The starting design was a 68-residue minibinder set against a thioesterase from Bacillaceae. Its third strand paired with a target strand, while a loop and a helix covered the neighbouring surface. All structures here came from modelling, and binding effects were predicted from those models, not measured.

Target sequence: METIFTLQTQKEDIDSLGHVNNCRYVKFLEDARVNWYEKCGLSLNDFQEMDIGTVVLKMEVLYLKEATLGDHLKVITRPEFLGNTSFVFKQDIYNQFDEHITDAKVTMVMFDTLLRKSIKVIDQFAQYFK

Starting binder: MSKWKPQVERDKEEDRWILKLESGPHFLIGRPQKIILYYPATSSKEDIEEDGKELAKMWEEKDEALEQ

The two are predicted to dock like this:
């Protein structure tokens, strides 16, 4: 399942040079993953009630082009690979002109917050990986 | 437990900058976390170093939130 998460850049995203702070793209990618989980039927509150979470094991990000204040960004999140306790997203950010802003690959690990150990990827997510 | 340690290096083969942040073994998954960001060759090393400091702080705060 591929999802599209949209946002418009705000003043808090902008550095003193008038460009989106590169660290903010990491937050945009995270927000898009939260949206992907919600499209699977799981809110952050559901995660808390189920005593599960996700943590980034590895993140690789290519900064390709800058964004500025008021840009409309699309974050595309695509399931790429399913492991036993890990899963990989391919995430891409485009601006309103369909220019490629950010290219990312993010490896997540699923864990049990009570037992404090990694667990098998839940079926609600696993069903969407090939 | 080690703090996030940003390192900036020049990749001559791919003609780009690399910002790496690596943690010690994560308390939940037992393996180091790795954050790797690639910047265009035209980027300022000083700006990348500042990004590294900011990202290290962000990830430290995330770890603290998980530890409660």
């Amino acid at each position: 399942m591929e999802t599209i998460f949209t946002l418009q850049t705000q003043k808090e995203d902008i550095d003193s040079l008038g460009h989106v702070n590169n660290c903010r793209y990491v937050k945009f990618l995270e927000d898009a993953r939260v949206n992907w989980y919600e499209k699977c039927g799981l809110s952050l509150n559901d995660f808390q009630e189920m005593d599960i979470g996700t943590v980034v094991l590895k993140m690789e990000v290519l900064y390709l082009k800058e964004a500025t204040l008021g840009d409309h960004l699309k974050v595309i999140t695509r399931p790429e690979f399913l492991g036993n306790t890990s899963f990989v997203f391919k995430q891409d950010i485009y601006n309103q002109f369909d220019e490629h802003i950010t290219d990312a690959k993010v490896t997540m690990v699923m864990f049990d917050t009570l037992l404090r150990k990694s667990i098998k990827v839940i079926d609600q997510f696993a069903q969407y990986f090939k | 437990m080690s703090k996030w340690k940003p390192q900036v290096e020049r990749d001559k083969e791919e003609d780009r900058w690399i910002l790496k942040l690596e943690s010690g073994p994560h308390f939940l998954i037992g393996r180091p976390q790795k954050i790797i960001l690639y910047y265009p060759a035209t980027s300022s090393k000083e700006d990348i170093e500042e990004d590294g400091k900011e990202l290290a702080k962000m990830w430290e705060e995330k770890d603290e939130a998980l530890e409660q």

Backbone hydrogen bonds joined binder Lys34, Ile36 and Tyr38 to target Leu57, Met59, Val61 and Tyr63. The binder loop touched target Val55, Leu57, Val109, Phe111 and Arg116. The binder helix lay against target Cys23 and Val26, with polar links to target Asn21, Asn22 and Glu30.

Every swap below was made in the binder, and each design was compared with the incumbent, the best design up to that point.

## Design 1: Q7S/H26F/Y38K

Q7S/H26F/Y38K left predicted binding about the same. Position 7 lay off the interface, and Phe26 touched target Val55 as histidine had. On the pairing strand, Lys38 kept tyrosine's backbone bonds and its contact with target Leu62, suggesting that a ring was unnecessary there. Binder Asp51 lost its hydrogen bond to target Asn22.

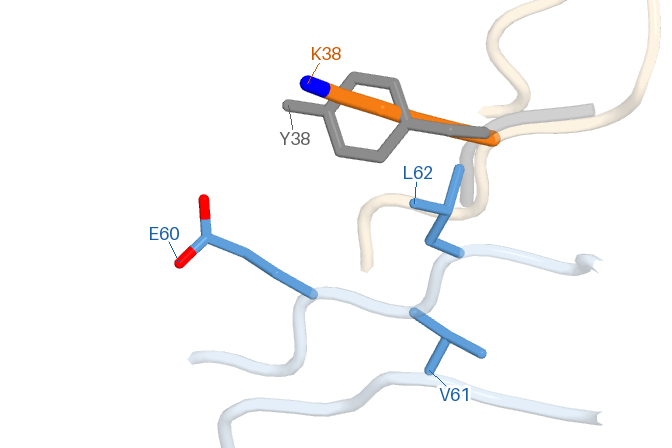
Y38K beside target Glu60, Val61 and Leu62, with the old side chain gray, the new one orange and target residues blue. Throughout, dashed lines are the polar contacts of just the one model drawn; the text goes by what most predictions agree on, which may be fewer bonds.

## Design 2: E22L

E22L made no appreciable difference to predicted binding. Neither glutamate nor leucine at this position on the binder's second strand kept in contact with the target, so the added hydrophobic surface had no partner there.

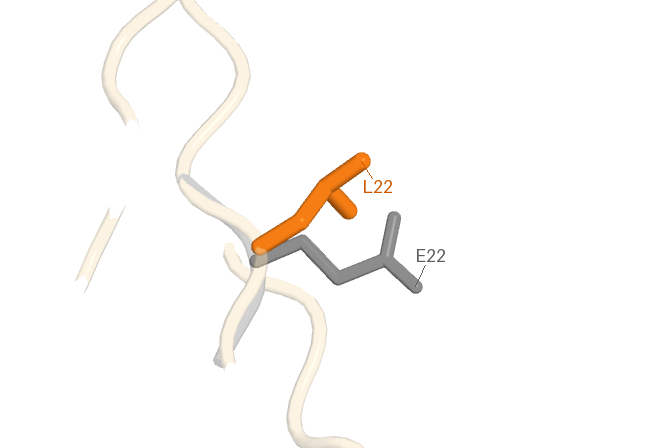
E22L, with no target residue near enough to draw.

## Design 3: E54D/K62R

With E54D/K62R, the binder was predicted to bind worse. On the helix, Arg62 preserved the salt bridge to target Glu30, but Asp54 lost glutamate's hydrogen bond to target Asn21. Aspartate is one carbon shorter and probably could not reach. Binder Asp51 also slipped off target Cys23.

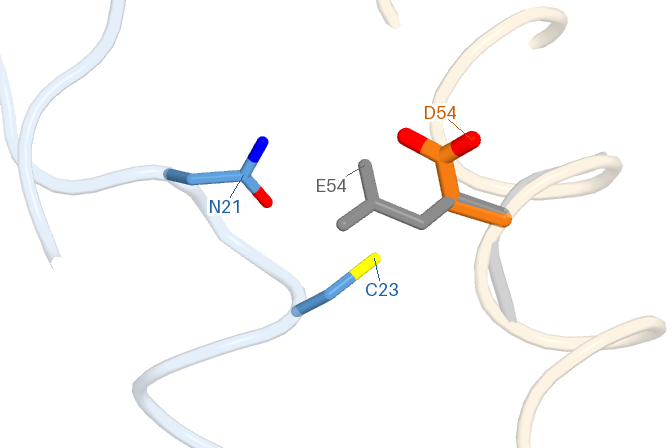
E54D with target Asn21 and Cys23.

## Design 4: I29Y/L55V/M58F

Predicted binding was worse after I29Y/L55V/M58F. In the loop, Tyr29 kept target Leu57 but traded Val109 for Val55. On the helix, the smaller Val55 of the binder lost target Val26, while Phe58 gained target Cys23 and Val26. The new aromatic contacts apparently did not make up for the disturbed packing, though no single swap could be blamed.

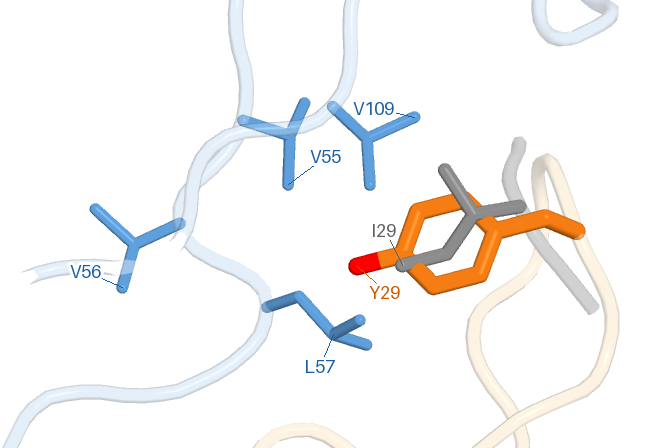
I29Y among target Val55, Val56, Leu57 and Val109.

## Design 5: I36M

The I36M design was predicted to bind about as well as the incumbent. Methionine retained the backbone bonds to target Met59 and Val61 and still rested against target Glu60. This strand position seemed to work mainly through its backbone, which both residues supplied.

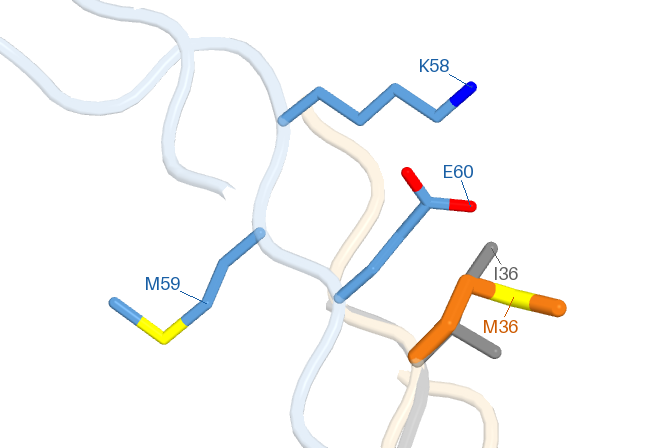
I36M next to target Lys58, Met59 and Glu60.

## Design 6: Y38K/D47Q

Y38K/D47Q was predicted to bind better and became the incumbent. Lys38 again preserved the strand contacts, and Gln47, on the helix, gave up aspartate's faint contact with target Leu17. Binder Arg16, on the second strand, now leaned on target Leu62. A slimmer side chain at 38 may have made room for it, but Y38K had brought no gain in design 1, so the credit belonged to the pair.

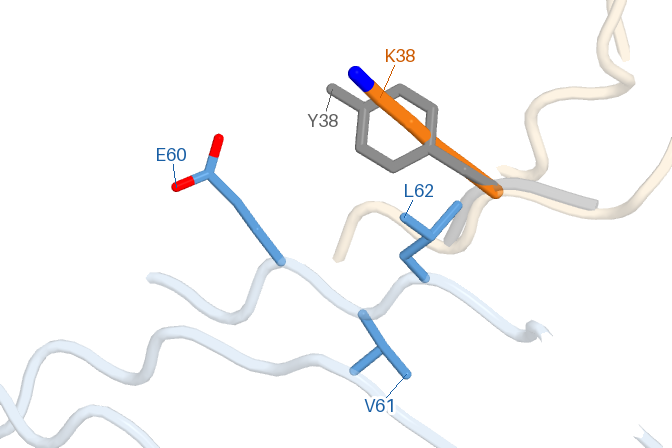
Y38K alongside target Glu60, Val61 and Leu62.

## Design 7: H26F/K34E/W59F

H26F/K34E/W59F scarcely moved the binding prediction. Phe26 stayed on target Val55, and Glu34 held the backbone bonds to target Leu57 and Met59 despite the reversed charge. On the helix, Phe59 touched target Val26 where tryptophan had touched Val56, one hydrophobic contact replacing another. Binder Ile29 lost touch with target Val55.

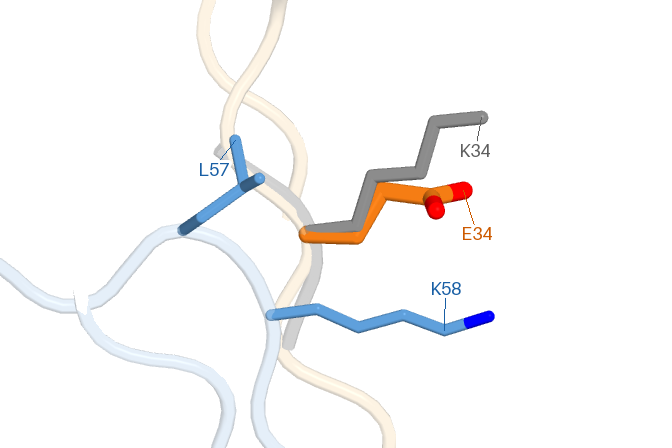
K34E near target Leu57 and Lys58.

## Design 8: A56V

A56V gave a design predicted to bind better, and the swap was carried forward. Neither alanine nor valine at this helix position made lasting contact with the target, although binder Phe27 gained a contact with target Arg116. Valine may have adjusted the binder's own packing, but the contacts did not establish why it helped.

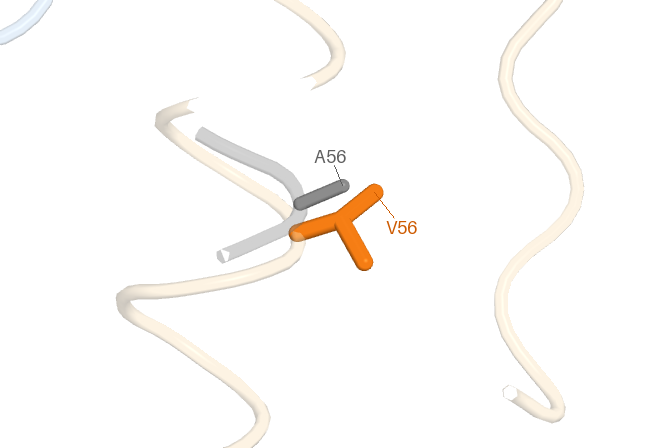
A56V, with no target residue within drawing range.

## Design 9: K34P/L55F

K34P/L55F was predicted to bind far worse. Phe55 kept leucine's contacts with target Cys23 and Val26, but Pro34 lost the backbone bonds to target Leu57 and Met59. Proline has no amide hydrogen to donate and fits poorly in a paired strand, making it the likelier cause. Binder Gln33 shifted its hydrogen bond from target Val56 to Leu57, and binder Arg16 lost a bond to the backbone of target Tyr63.

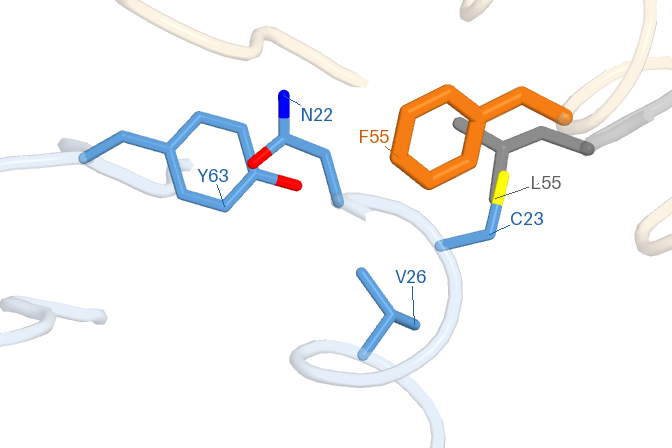
L55F amid target Asn22, Cys23, Val26 and Tyr63.

## Design 10: R16W/Q33Y

The pair R16W/Q33Y also made predicted binding far worse. Arg16 had touched target Leu62 and bonded to the backbone of target Tyr63, whereas tryptophan only grazed Tyr63 and Leu64. Tyr33 rested on target Val55 but lost glutamine's bond to the backbone of target Val56. Both ends of the paired strand thus lost a polar anchor, which new packing elsewhere apparently could not replace.

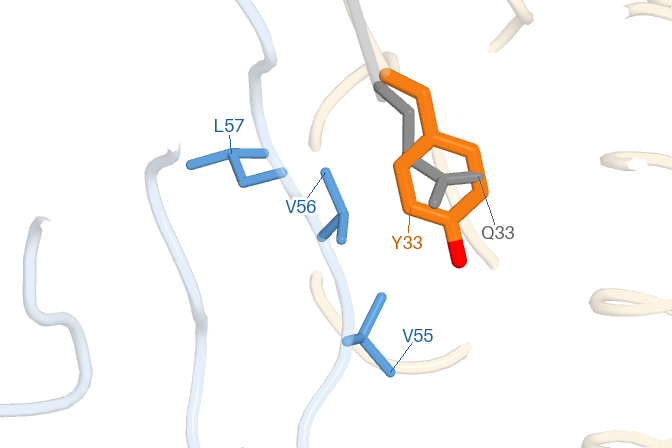
Q33Y by target Val55, Val56 and Leu57.

## Design 11: Q33Y/L37I/W59L

After Q33Y/L37I/W59L, the model predicted far worse binding. Tyr33 again lacked the bond to target Val56, this time lying on target Leu57. Ile37 kept leucine's contacts with target Val61 and Tyr63, while the smaller Leu59 lost tryptophan's hold on target Val26 and Val56. Binder Arg16 lost its backbone link as well, so the decline had several plausible sources.

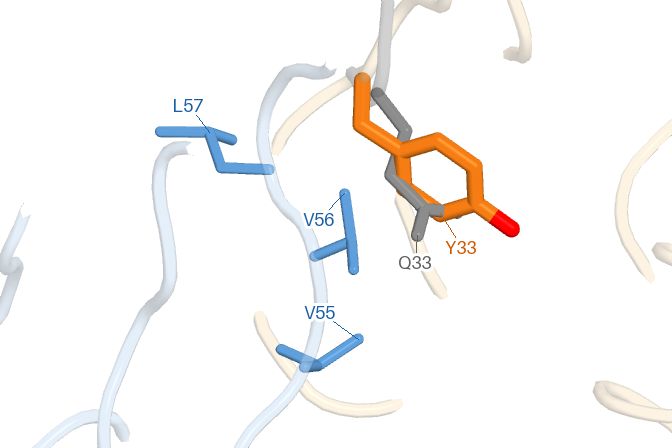
Q33Y against target Val55, Val56 and Leu57.

## Design 12: Y39R/L66P

Y39R/L66P was expected to bind far worse than the incumbent. At the end of the pairing strand, Arg39 still touched target Asn22 and Tyr63, though without an aromatic ring. Pro66 lost leucine's contact with target Phe111 and may have distorted the end of the helix. Binder Ile29 and Leu55 also lost contacts, with target Val55 and Val26 respectively.

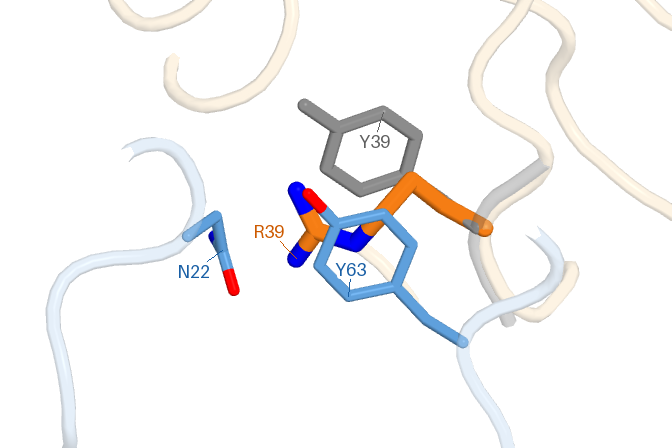
Y39R with target Asn22 and Tyr63.

## Design 13: R31I/K38E

For R31I/K38E, the prediction was worse binding. Ile31, in the loop, stayed on target Leu57, and Glu38 kept lysine's strand contacts, but binder Arg16 lost its bond to target Tyr63. An acid at 38 might have diverted that arginine or been repelled by nearby target Glu60, although the contacts showed neither directly.

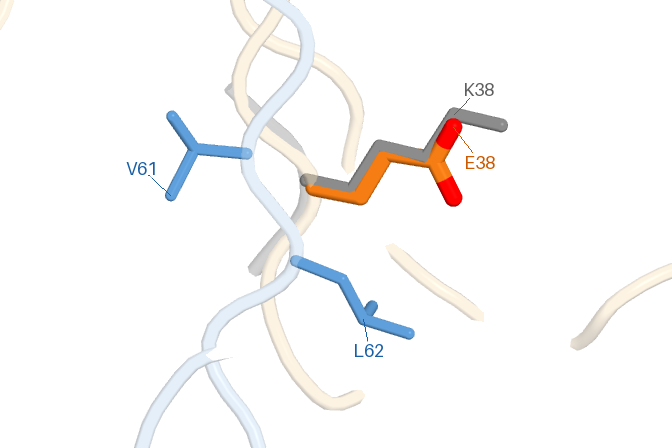
K38E beside target Val61 and Leu62.

## Design 14: P32L/Y39N

P32L/Y39N produced far worse predicted binding. Leu32 only brushed target Leu57, as proline had, but may have loosened the loop. Asn39 formed a hydrogen bond to target Asn22 and still touched target Tyr63. Together with design 12, this suggested that tyrosine's broad ring suited the spot better than a polar substitute, though neither design isolated it.

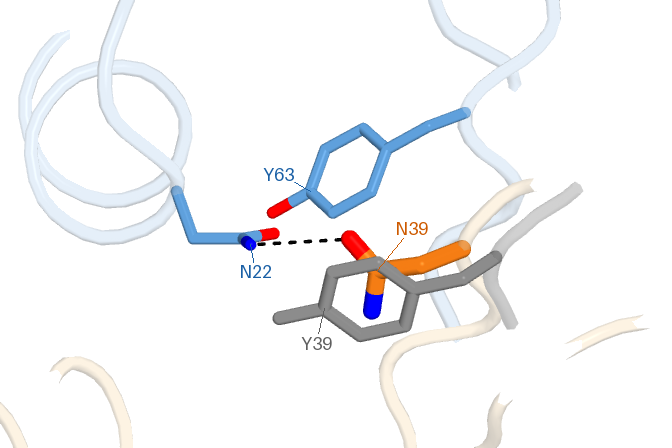
Y39N near target Asn22 and Tyr63.

## Design 15: F27P/L37N/K38Y

The F27P/L37N/K38Y design was predicted to bind worse. Pro27 lost phenylalanine's contact with target Arg116. Asn37 gained a hydrogen bond to target Tyr63 but lost target Val61, placing a polar group in a hydrophobic patch. With tyrosine back at 38, the strand pairing held, yet binder Arg16 lost both target Leu62 and Tyr63, consistent with crowding by the ring.

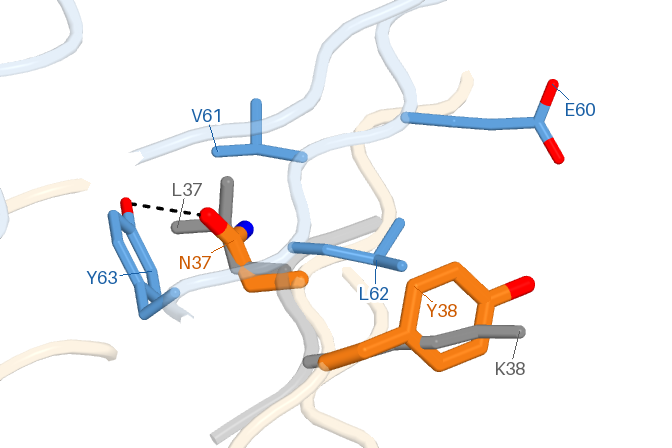
K38Y and L37N with target Glu60, Val61, Leu62 and Tyr63.

## Design 16: I35V

Predicted binding was essentially unchanged by I35V. Valine, also a branched residue suited to strands, still rested on target Met59, so isoleucine's extra carbon seemed dispensable in this setting.

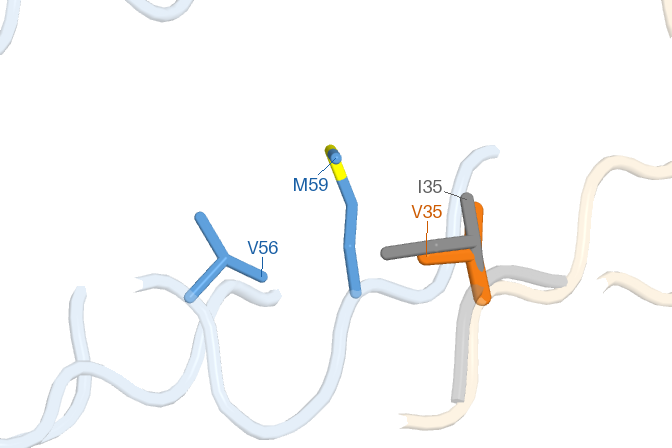
I35V next to target Val56 and Met59.

## Design 17: Q7S/H26F/F27P

Q7S/H26F/F27P was predicted to bind better and took over as incumbent. Ser7 stayed off the interface, while positions 26 and 27 let go of target Val55 and Arg116. Binder Ile29 moved from target Val109 to Phe111, Gln33 gained target Leu57, and Leu37 gained target Val26, although binder Leu55 left the target helix. Proline may have reshaped the loop favorably, but each swap had appeared earlier without a gain, so none could be credited alone.

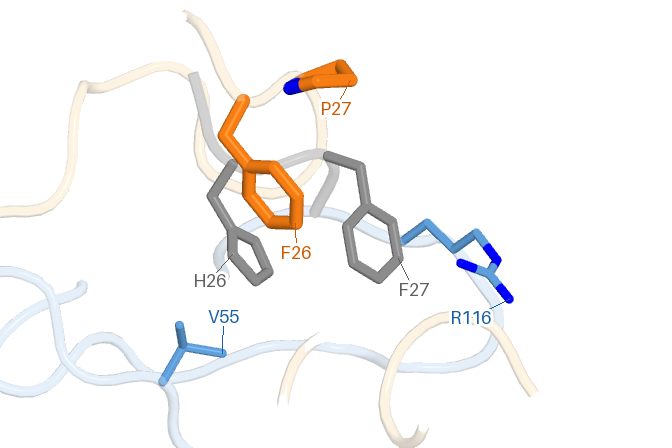
H26F and F27P with target Val55 and Arg116.

## Design 18: I35V/L37I

With I35V/L37I, predicted binding became far worse. Val35 kept target Met59, but Ile37 lost target Val26 while retaining Val61 and Tyr63. Isoleucine branches closer to the backbone than leucine and may have lacked the reach. Binder Arg16 again lost its hydrogen bond. The earlier tolerance of I35V pointed toward L37I, although that test had used a different incumbent.

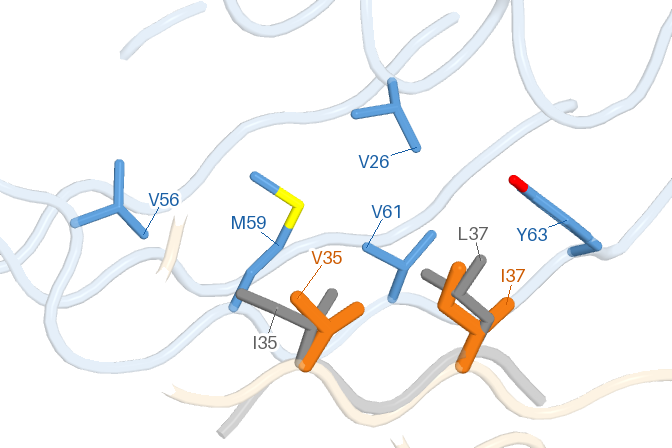
L37I and I35V among target Val26, Val56, Met59, Val61 and Tyr63.

## Design 19: R31K/K34E/L37I

R31K/K34E/L37I was predicted to bind worse. Lys31 stayed on target Leu57, and Glu34 added a salt bridge to target Lys58 while keeping its backbone bonds. Ile37 once more missed target Val26, and binder Ile29 slid from target Phe111 back to Val109. The new charge pair apparently did not offset the poorer packing.

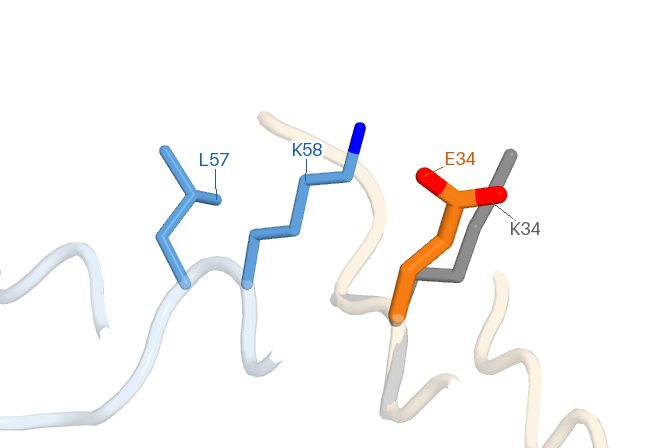
K34E beside target Leu57 and Lys58.

## What the target wants

Design 17 was the best overall, carrying Q7S/H26F/F27P/Y38K/D47Q/A56V. It was predicted to bind far better than the start, with a confidently modelled interface.

Final binder: MSKWKPSVERDKEEDRWILKLESGPFPLIGRPQKIILKYPATSSKEQIEEDGKELVKMWEEKDEALEQ

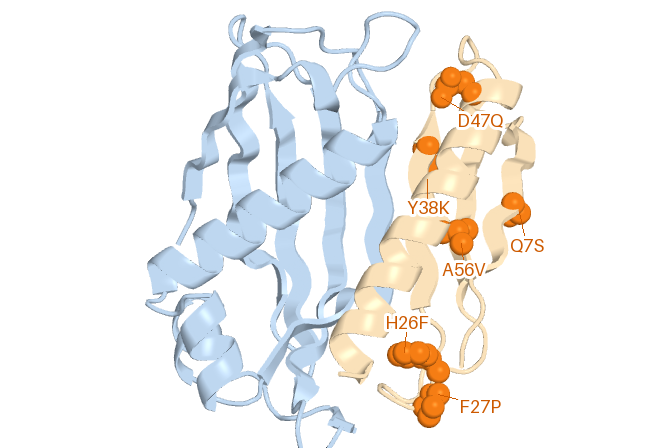
The whole final complex, with the target pale blue, the binder pale orange and side chains that differ from the start as orange spheres.

The predictions favored unbroken backbone pairing between binder positions 34, 36 and 38 and the target strand from Leu57 to Tyr63. Side chains there had some latitude: lysine or glutamate at 34, isoleucine or methionine at 36, and preferably lysine at 38. At the two ends, binder Gln33 and Arg16 supplied hydrogen bonds to the target backbone.

Packing appeared more selective. The models favored binder Leu37 against target Val26, Val61 and Tyr63, Tyr39 against target Tyr63, and a branched hydrophobic residue at 35 against target Met59. Binder Trp59 covered target Val26, Val56 and Met59, while Ile29 and Leu66 covered target Val55 and Phe111. On the helix, the long Glu54 reached target Asn21, and a positive charge at 62 met target Glu30.

The predictions argued against proline at 34 or 66, aromatic replacements at 16 or 33, isoleucine or asparagine at 37, losing the ring at 39, and shortening 54 or shrinking 59 to leucine. These warnings were inferred from combined swaps. An added hydrogen bond or salt bridge did not ensure better predicted binding when packing was lost.